Designing an antibody Fv against the toxin RelE

The binder covers a largely helical surface of the addiction module toxin RelE from Coriobacteriia, together with neighbouring loops and strands. This surface mixes hydrophobic side chains with polar and charged ones.

Target sequence: MNYTEGFLDDAAAIWSERVKRSLVQALAALESFPEIGSTDVADSIRERYGSEVRKMTVGSFILVYEYDRTADEVWVYGLVPMRRAR

Starting antibody: VH: QVQLVESGGGVVRPGRSLRLSCAASGFTVSSYIMNWVRQAPGKGLEWVAYIGYDPNTKYYRDSVKGRFTISRDDSKNTLYLQMNSLRTEDTAVYYCARYDVGDFATGDIELGMDVWGLGTTVTVSS VL: DIVMTQSPLSLSVTPGEPASISCRSSQSRVNSLAKRYLDWYLQKPGHSPQLLIYLVSNRYSGVPDRFSGSGSGTEYTLKISRVEAEDVGVYYCMQVSRSIFTFGQGTKLEIK

Here is the predicted structure of the unmutated complex.
Amino acid sequence: MNYTEGFLDDAAAIWSERVKRSLVQALAALESFPEIGSTDVADSIRERYGSEVRKMTVGSFILVYEYDRTADEVWVYGLVPMRRAR
Amino acid sequence: QVQLVESGGGVVRPGRSLRLSCAASGFTVSSYIMNWVRQAPGKGLEWVAYIGYDPNTKYYRDSVKGRFTISRDDSKNTLYLQMNSLRTEDTAVYYCARYDVGDFATGDIELGMDVWGLGTTVTVSS
Amino acid sequence: DIVMTQSPLSLSVTPGEPASISCRSSQSRVNSLAKRYLDWYLQKPGHSPQLLIYLVSNRYSGVPDRFSGSGSGTEYTLKISRVEAEDVGVYYCMQVSRSIFTFGQGTKLEIK
Repeated sequence: MNYTEGFLDDAAAIWSERVKRSLVQALAALESFPEIGSTDVADSIRERYGSEVRKMTVGSFILVYEYDRTADEVWVYGLVPMRRAR
Repeated sequence: QVQLVESGGGVVRPGRSLRLSCAASGFTVSSYIMNWVRQAPGKGLEWVAYIGYDPNTKYYRDSVKGRFTISRDDSKNTLYLQMNSLRTEDTAVYYCARYDVGDFATGDIELGMDVWGLGTTVTVSS
Repeated sequence: DIVMTQSPLSLSVTPGEPASISCRSSQSRVNSLAKRYLDWYLQKPGHSPQLLIYLVSNRYSGVPDRFSGSGSGTEYTLKISRVEAEDVGVYYCMQVSRSIFTFGQGTKLEIK
């Protein structure tokens, strides 16, 4: 599992303990099920993070990541408030 | 009422094919990770395959890759396992089971294979 | 491939006494931020398996509080604080990693 600096900055800004617990469990889910996230992402998310990204809802946020099936690698790119993920 | 019912088991010779069905009621199969799990006589549980939310996302145990195909028909709310080139080692009771990965939006998360069918028996013998 | 090793494989318990079943994963620890998807299942004689514990330590709805799960790293434990007659069956741990589900061999629990 690979984390970008952008994701680490996003995660560090989270105040809610409930969102932090949900984030830990969501990251565990990606270790077990890297293709679980939806490919139905907004154009703004694709422009910012790339065309091959997936999303998962985590509390009031969208976790943005990519799964490289050939390399079997997960890249976690960001944690975006839902109102900004349109 | 949430339920899974398997069918399509039988007695066949090695090299033949069978298709198992798993009819779901009380929930939508495309909302879960759907699995086939088998149990040989007197043996433990062995995972066989799963199909993801996206029906093109499929995973198999190594010993069945290339021989078995998991699929589903969302209009019939039914999971399938096409078993080709059957071997005596495939003799087992076959269960379907749904797997809940969790709901991370609320933080109230129950996970795991929480609903299983009763199983259907496949016997592969000469 | 991941191997899940249960110990003991068979257990005979006097009613009212505790029981402990261990499960070891051959997968070395992967990410300090990620929890392991590890479940415990019970298969009662003549029945389909049923979920007891998910994500290491969480009891599934309706599971009595005499069942508890714990562990970290490669070692995990299911405990029954006071065994009852209805607890008879085969207990399995199961881990999910990179889309592969792996069951342990099972531990048969019997009443003395």

Residues labelled heavy or light belong to the antibody, and all others to RelE. Numbering is sequential along each chain and follows no antibody scheme. Every structure and binding effect here is computed, not measured. Each variant is compared with the parent sequence, the best design up to that point.

Variant 1. Problem: What do asparagine in place of heavy Ile109 and leucine in place of light Arg36 do to affinity? Solution: They are predicted to raise it, and both enter the parent sequence. Neither old residue has a steady contact. Heavy Asn109 only grazes Gln25 and light Leu36 engages nothing, so the contacts do not explain the gain.

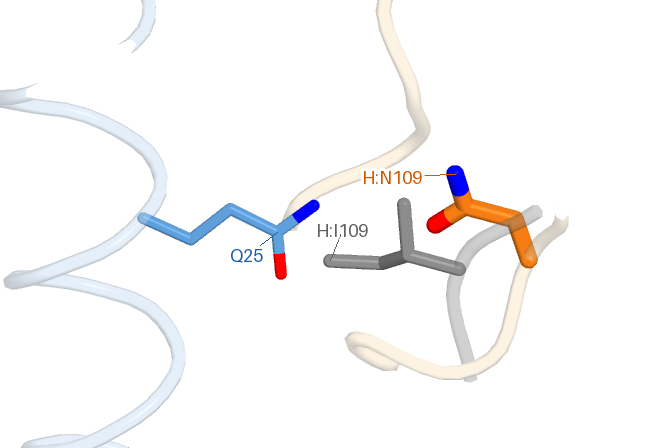
Asparagine in place of heavy Ile109 near Gln25, with the old side chain gray, the new one orange and the target blue. Here and below, any dashes link polar atoms that lie close in one sampled model; the description keeps to bonds found in a majority of the models.

Variant 2. Problem: Does the antibody hold RelE more tightly with arginine in place of light Ser97? Solution: Seemingly not; its predicted grip stays similar, and the parent sequence stands. The serine brushes Glu31 and Ser32, whereas the arginine forms a salt bridge with Glu31. The cost of taking the charges out of water may offset their attraction.

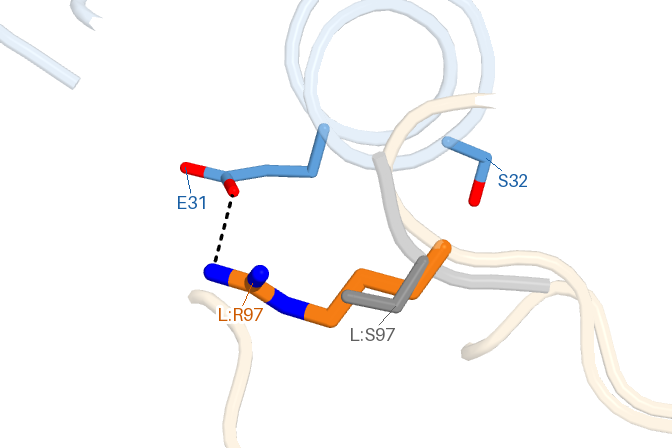
Arginine in place of light Ser97, with Glu31 and Ser32.

Variant 3. Problem: If built, would a variant with arginine in place of heavy Thr106 beat the parent sequence at binding? Solution: Most likely yes, by prediction, and the mutation is kept. The threonine lightly touches Arg18 and Ser22, and the arginine only Arg18, so no new contact accounts for the improvement.

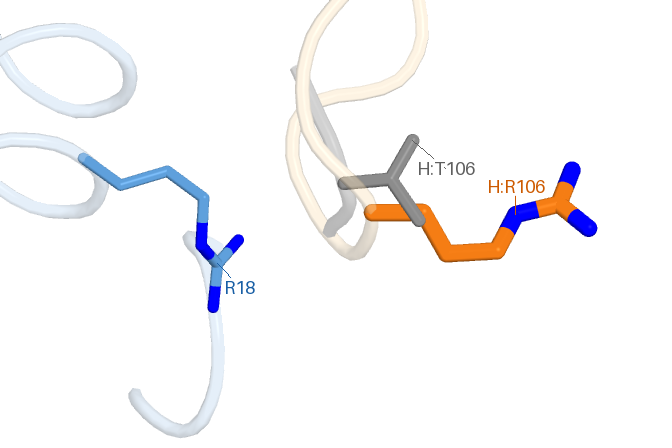
Arginine in place of heavy Thr106, with Arg18.

Variant 4. Problem: What is the expected outcome of tyrosine in place of heavy Phe104, threonine in place of light Val96 and lysine in place of light Ser97? Solution: Greatly diminished predicted binding, so none is kept. In the parent sequence, heavy Phe104 lies against Gln25, Ala26, Ala29, Met56 and Val58, light Val96 against Ser32 and Phe33, and light Ser97 makes only glancing contact. The variant cannot be placed reliably, so its contacts are unknown. Added hydroxyls may suit these partly hydrophobic sites poorly.

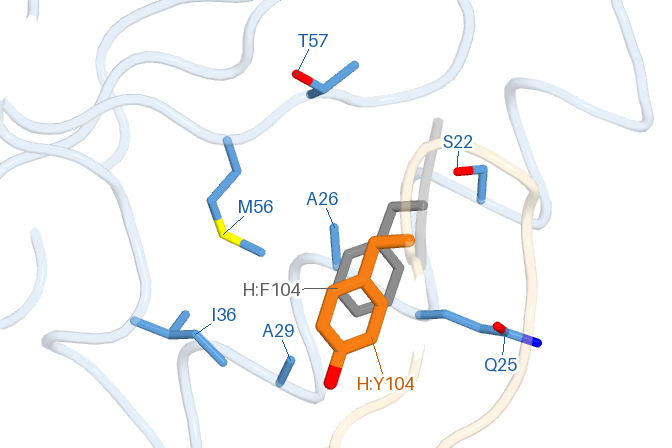
Tyrosine in place of heavy Phe104, with Gln25, Ala26, Ala29 and Met56.

Variant 5. Problem: How would serine in place of light Lys35 change the interaction? Solution: It is predicted to weaken it, and the lysine stays. The lysine skims Gln25 and Ala28, while the shorter serine has no lasting contact. Light Leu33 gains Ala28 and light Arg98 loses Pro34, suggesting that the lysine helps seat the light chain in this parent sequence.

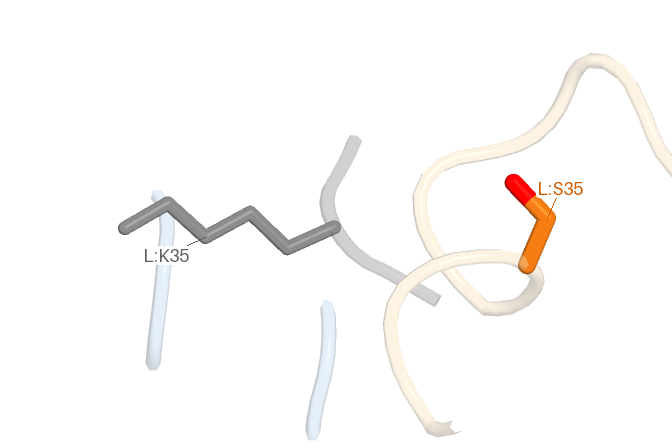
Serine in place of light Lys35, with the old binder laid onto the new pose.

Variant 6. Problem: Say we put methionine in place of light Tyr37. Gain, loss, or no real change? Solution: No real change in predicted binding, and the tyrosine stays. Both side chains cover Ala28, Ala29, Ser32 and Phe33, although some contacts shift elsewhere. Flexible methionine seems able to reproduce the ring's packing.

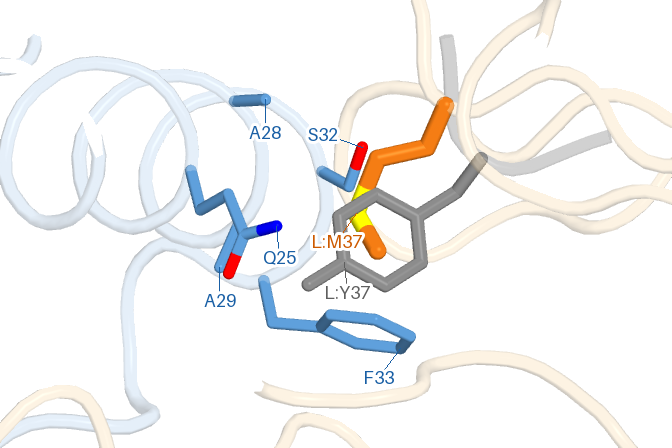
Methionine in place of light Tyr37, with Ala28, Ala29, Ser32 and Phe33.

Variant 7. Problem: What do serines in place of light Ala34 and light Lys35 do to affinity? Solution: They reduce it in the model and are dropped. Light Ser34 meets Glu31, where the alanine has no steady partner in this parent sequence, but light Ser35 loses the faint contacts with Gln25 and Ala28. The added contact apparently fails to make up for the missing lysine.

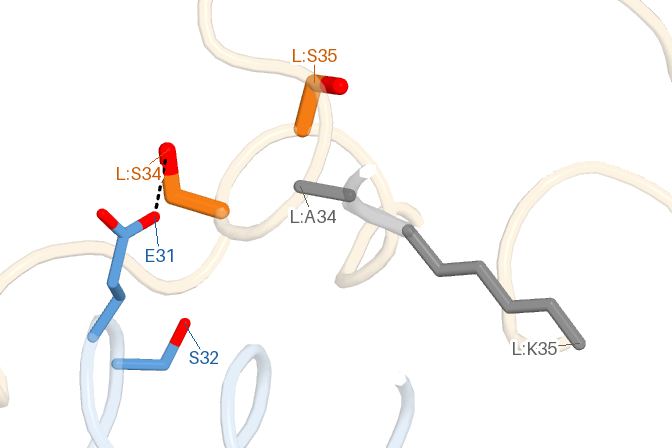
Serines in place of light Ala34 and light Lys35 near Glu31 and Ser32, with the old binder laid onto the new pose.

Variant 8. Problem: Is the grip tighter with serine in place of heavy Leu111, alanine in place of light Tyr60 and arginine in place of light Ser97? Solution: Seemingly yes, as modelled, and all three join the parent sequence. The first two positions have no steady contact before or after. Light Arg97 trades glancing contacts for the Glu31 salt bridge, and light Leu55 gains Gln25. Since the arginine alone is neutral in variant 2, the other mutations may help indirectly or in combination with it.

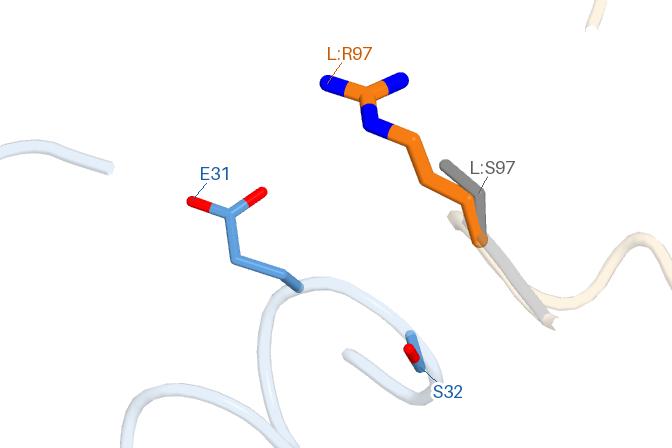
Arginine in place of light Ser97, with Glu31 and Ser32.

Variant 9. Problem: Would glutamine in place of heavy Tyr53, isoleucine in place of heavy Phe104 and threonine in place of light Val96 beat the parent sequence? Solution: Probably not; predicted binding falls far short, and none is kept. Heavy Gln53 scarcely reaches Ile36, on which the tyrosine rests. Heavy Ile104 retains only Ala26 and loses the backbone hydrogen bond to Gly59. Light Thr96 preserves the valine's contacts, making the heavy mutations likelier causes, though neither is isolated.

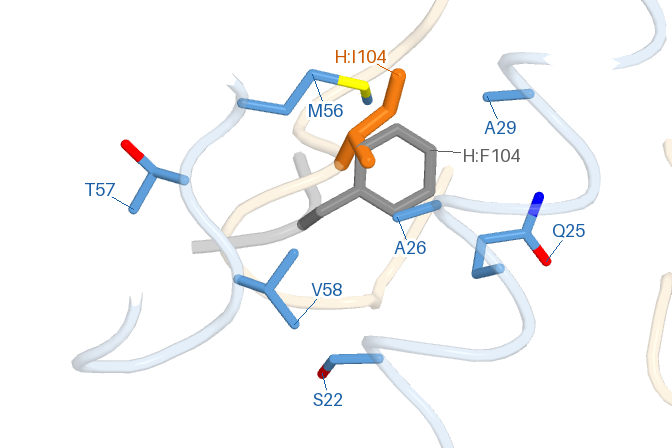
Isoleucine in place of heavy Phe104, with Ala26, Ala29, Met56 and Val58.

Variant 10. Problem: What is the expected outcome of leucine in place of light Tyr37? Solution: Much weaker predicted binding, so the tyrosine stays. Leucine keeps Ala28, Ser32 and Phe33 but misses Ala29, and heavy Lys58 and heavy Tyr59 lose Arg69. Branched leucine may lack the reach that tyrosine and methionine share.

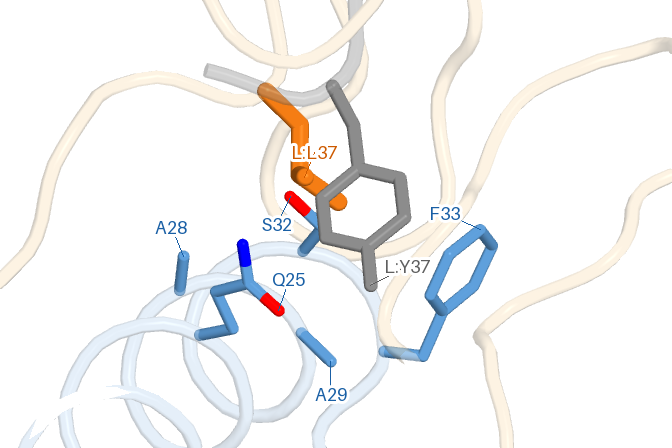
Leucine in place of light Tyr37, with Ala28, Ala29, Ser32 and Phe33.

Variant 11. Problem: How would aspartate in place of heavy Lys58, proline in place of heavy Phe104 and isoleucine in place of light Tyr37 change the interaction? Solution: They are predicted to weaken it greatly and are discarded. Heavy Asp58 loses the backbone hydrogen bond to Arg69. Heavy Pro104 leaves the hydrophobic patch for Arg18, Arg21, Ser22 and Gln25, and light Ile37 loses Ala29 and Phe33. Any of these changes could contribute.

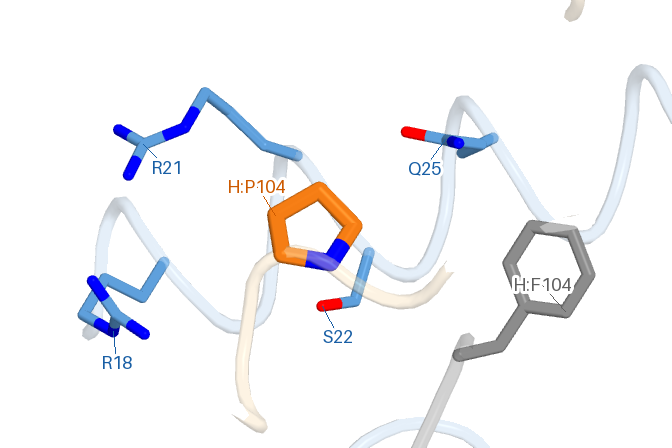
Proline in place of heavy Phe104 near Arg18, Arg21, Ser22 and Gln25, with the old binder laid onto the new pose.

Variant 12. Problem: Say we put leucine in place of heavy Ile33, tyrosine in place of light Val96 and threonine in place of light Ser99. Gain, loss, or no real change? Solution: A large predicted loss, so the parent sequence stands. Heavy Leu33 still meets Phe33, and light Tyr96 still meets Ser32 and Phe33, but light Thr99 loses the backbone hydrogen bond with Ser32. The bulkier residues may distort light CDR3, although no mutation can be singled out.

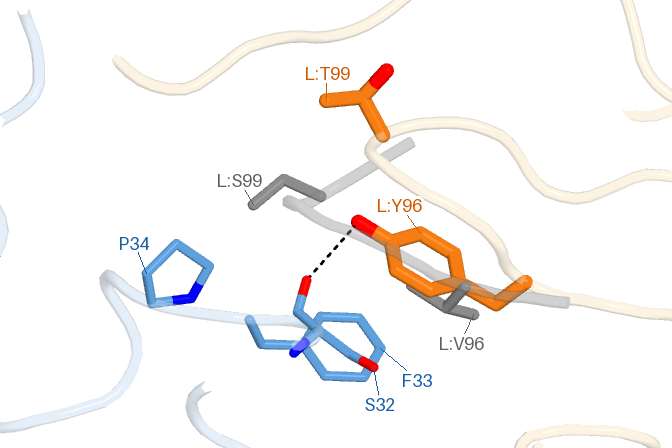
Tyrosine in place of light Val96 and threonine in place of light Ser99, with Ser32, Phe33 and Pro34.

Variant 13. Problem: What do isoleucine in place of heavy Val101, leucine in place of heavy Phe104 and serine in place of light Arg97 do to affinity? Solution: They reduce computed affinity and are dropped. Heavy Ile101 adds Ile36 to its Phe33 contact, but heavy Leu104 only skims the patch that the ring covers, and the Glu31 salt bridge from light position 97 disappears. The losses seem to outweigh the extra packing.

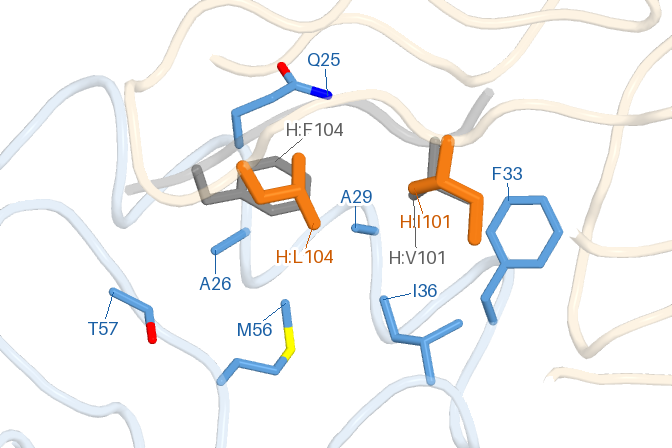
Leucine in place of heavy Phe104 and isoleucine in place of heavy Val101, with Ala29, Phe33, Ile36 and Met56.

Variant 14. Problem: Is RelE held more tightly with tyrosine in place of heavy Arg106 and serines in place of light Ala34 and light Lys35? Solution: Seemingly not; the modelled grip is similar, and none is kept. Heavy Tyr106 loses a faint touch on Arg18. The serines give up packing on Val24 and Ala28 and a backbone hydrogen bond to Gln25, leaving light Ser34 just brushing Glu31. New packing may compensate, from light Leu33 on Leu27 and Ala28 and from heavy Val101 on Ile36.

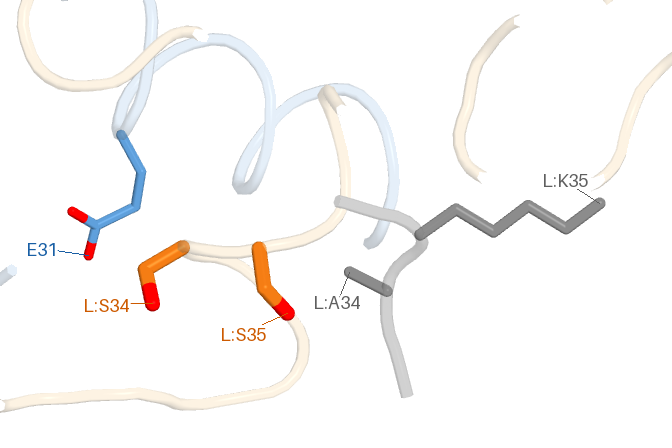
Serines in place of light Ala34 and light Lys35 near Glu31, with the old binder laid onto the new pose.

Variant 15. Problem: Would serine in place of heavy Thr57, glycine in place of light Lys35 and alanine in place of light Phe101 beat the parent sequence? Solution: Probably not; they are about even in predicted binding, and the parent sequence stands. Heavy Ser57 swaps packing on Glu35 for a hydrogen bond, the backbone of light Gly35 bonds to Val24 instead of Gln25, and light Ala101 loses Phe33. New light CDR1 contacts with Tyr3 and Leu27 may balance the losses.

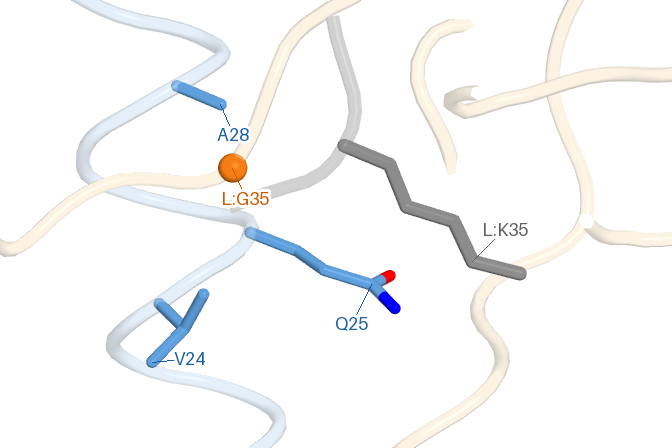
Glycine in place of light Lys35, with Val24, Gln25 and Ala28.

Variant 16. Problem: What is the expected outcome of glycine in place of heavy Tyr99, threonine in place of light Leu33 and aspartate in place of light Val96? Solution: Sharply diminished predicted binding, so none is kept. In the parent sequence, heavy Tyr99 and light Val96 press against Phe33, while light Leu33 grazes Val24. The variant's position on RelE is too uncertain to give contacts. Removing a ring and adding a charge beside Phe33 are plausible causes.

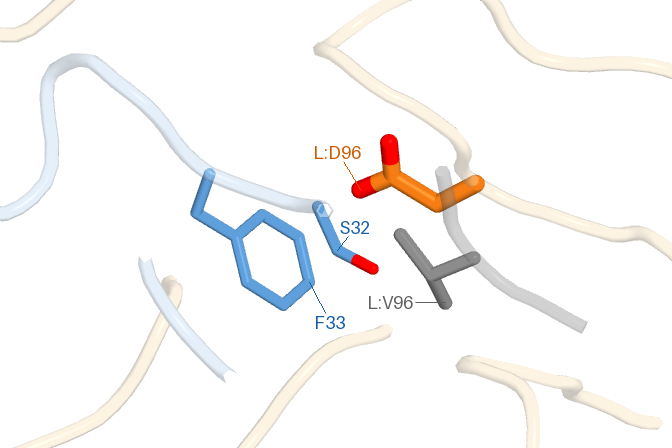
Aspartate in place of light Val96, with Ser32 and Phe33.

Variant 17. Problem: How would leucine in place of light Phe101 change the interaction? Solution: It likely would not, by prediction, and the phenylalanine stays. Leucine loses the contact with Phe33, which seems dispensable, perhaps because several other antibody residues surround that ring.

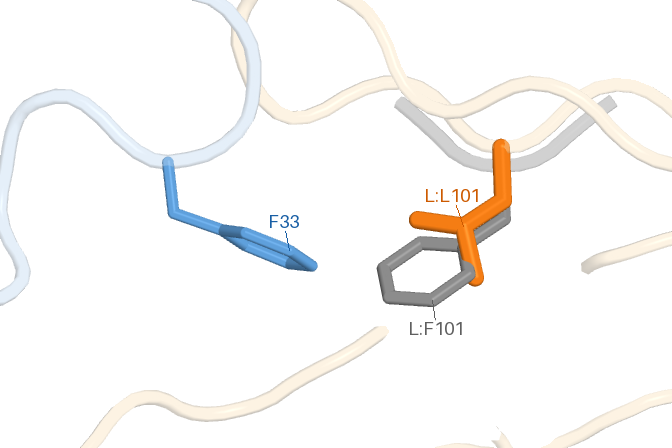
Leucine in place of light Phe101, with Phe33.

Variant 18. Problem: Say we put glutamine in place of heavy Phe104. Gain, loss, or no real change? Solution: A large predicted loss, so the phenylalanine stays. Its broad packing and Gly59 backbone bond give way to slight touches on Ser22, Gln25, Ala26, Met56 and Thr57. A flexible, polar side chain appears to be a poor substitute for a flat, nonpolar ring here.

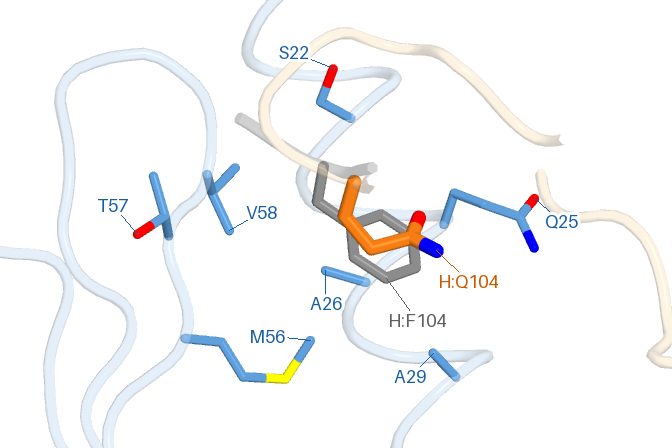
Glutamine in place of heavy Phe104, with Gln25, Ala26, Ala29, Met56 and Val58.

The best design is variant 8, which has a confidently modelled interface and is predicted to bind far better than the start. It carries heavy Arg106, Asn109 and Ser111, and light Leu36, Ala60 and Arg97.

Final antibody: VH: QVQLVESGGGVVRPGRSLRLSCAASGFTVSSYIMNWVRQAPGKGLEWVAYIGYDPNTKYYRDSVKGRFTISRDDSKNTLYLQMNSLRTEDTAVYYCARYDVGDFARGDNESGMDVWGLGTTVTVSS VL: DIVMTQSPLSLSVTPGEPASISCRSSQSRVNSLAKLYLDWYLQKPGHSPQLLIYLVSNRASGVPDRFSGSGSGTEYTLKISRVEAEDVGVYYCMQVRRSIFTFGQGTKLEIK

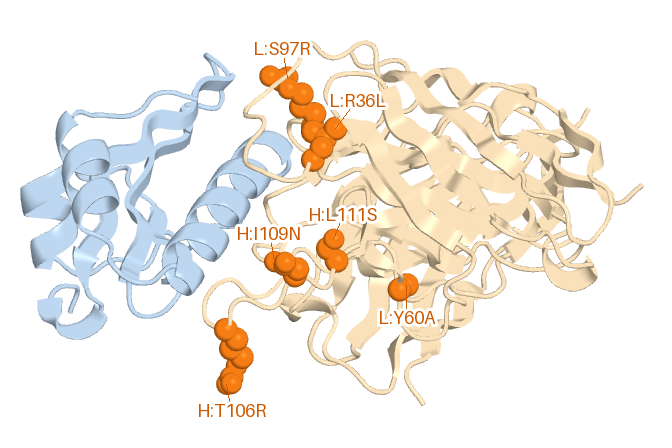
The final complex, with RelE pale blue, the antibody pale orange and side chains that differ from the start as orange spheres.

The predictions favor keeping the central contacts and varying their surroundings, since every gain comes from positions that start with little or no contact. Heavy position 104 wants phenylalanine against Ala26, Ala29, Met56 and Val58. Every variant replacing it fares worse, although only glutamine is tested alone. Light position 37 wants a side chain that spans Ala28, Ala29, Ser32 and Phe33, as tyrosine and methionine do.

The favored design also keeps heavy Tyr99 and a compact, nonpolar light Val96 beside Phe33, backbone hydrogen bonds from light CDR3 to Ser32, and salt bridges from light Arg98 to Glu31 and Asp72, though none of these is tested separately. Light Phe101 is replaceable, and the value of light Lys35 seems to depend on context. The predictions argue against polar or aliphatic replacements at heavy 104, shorter branched residues at light 37 and, less certainly, bulk or charge at light 96.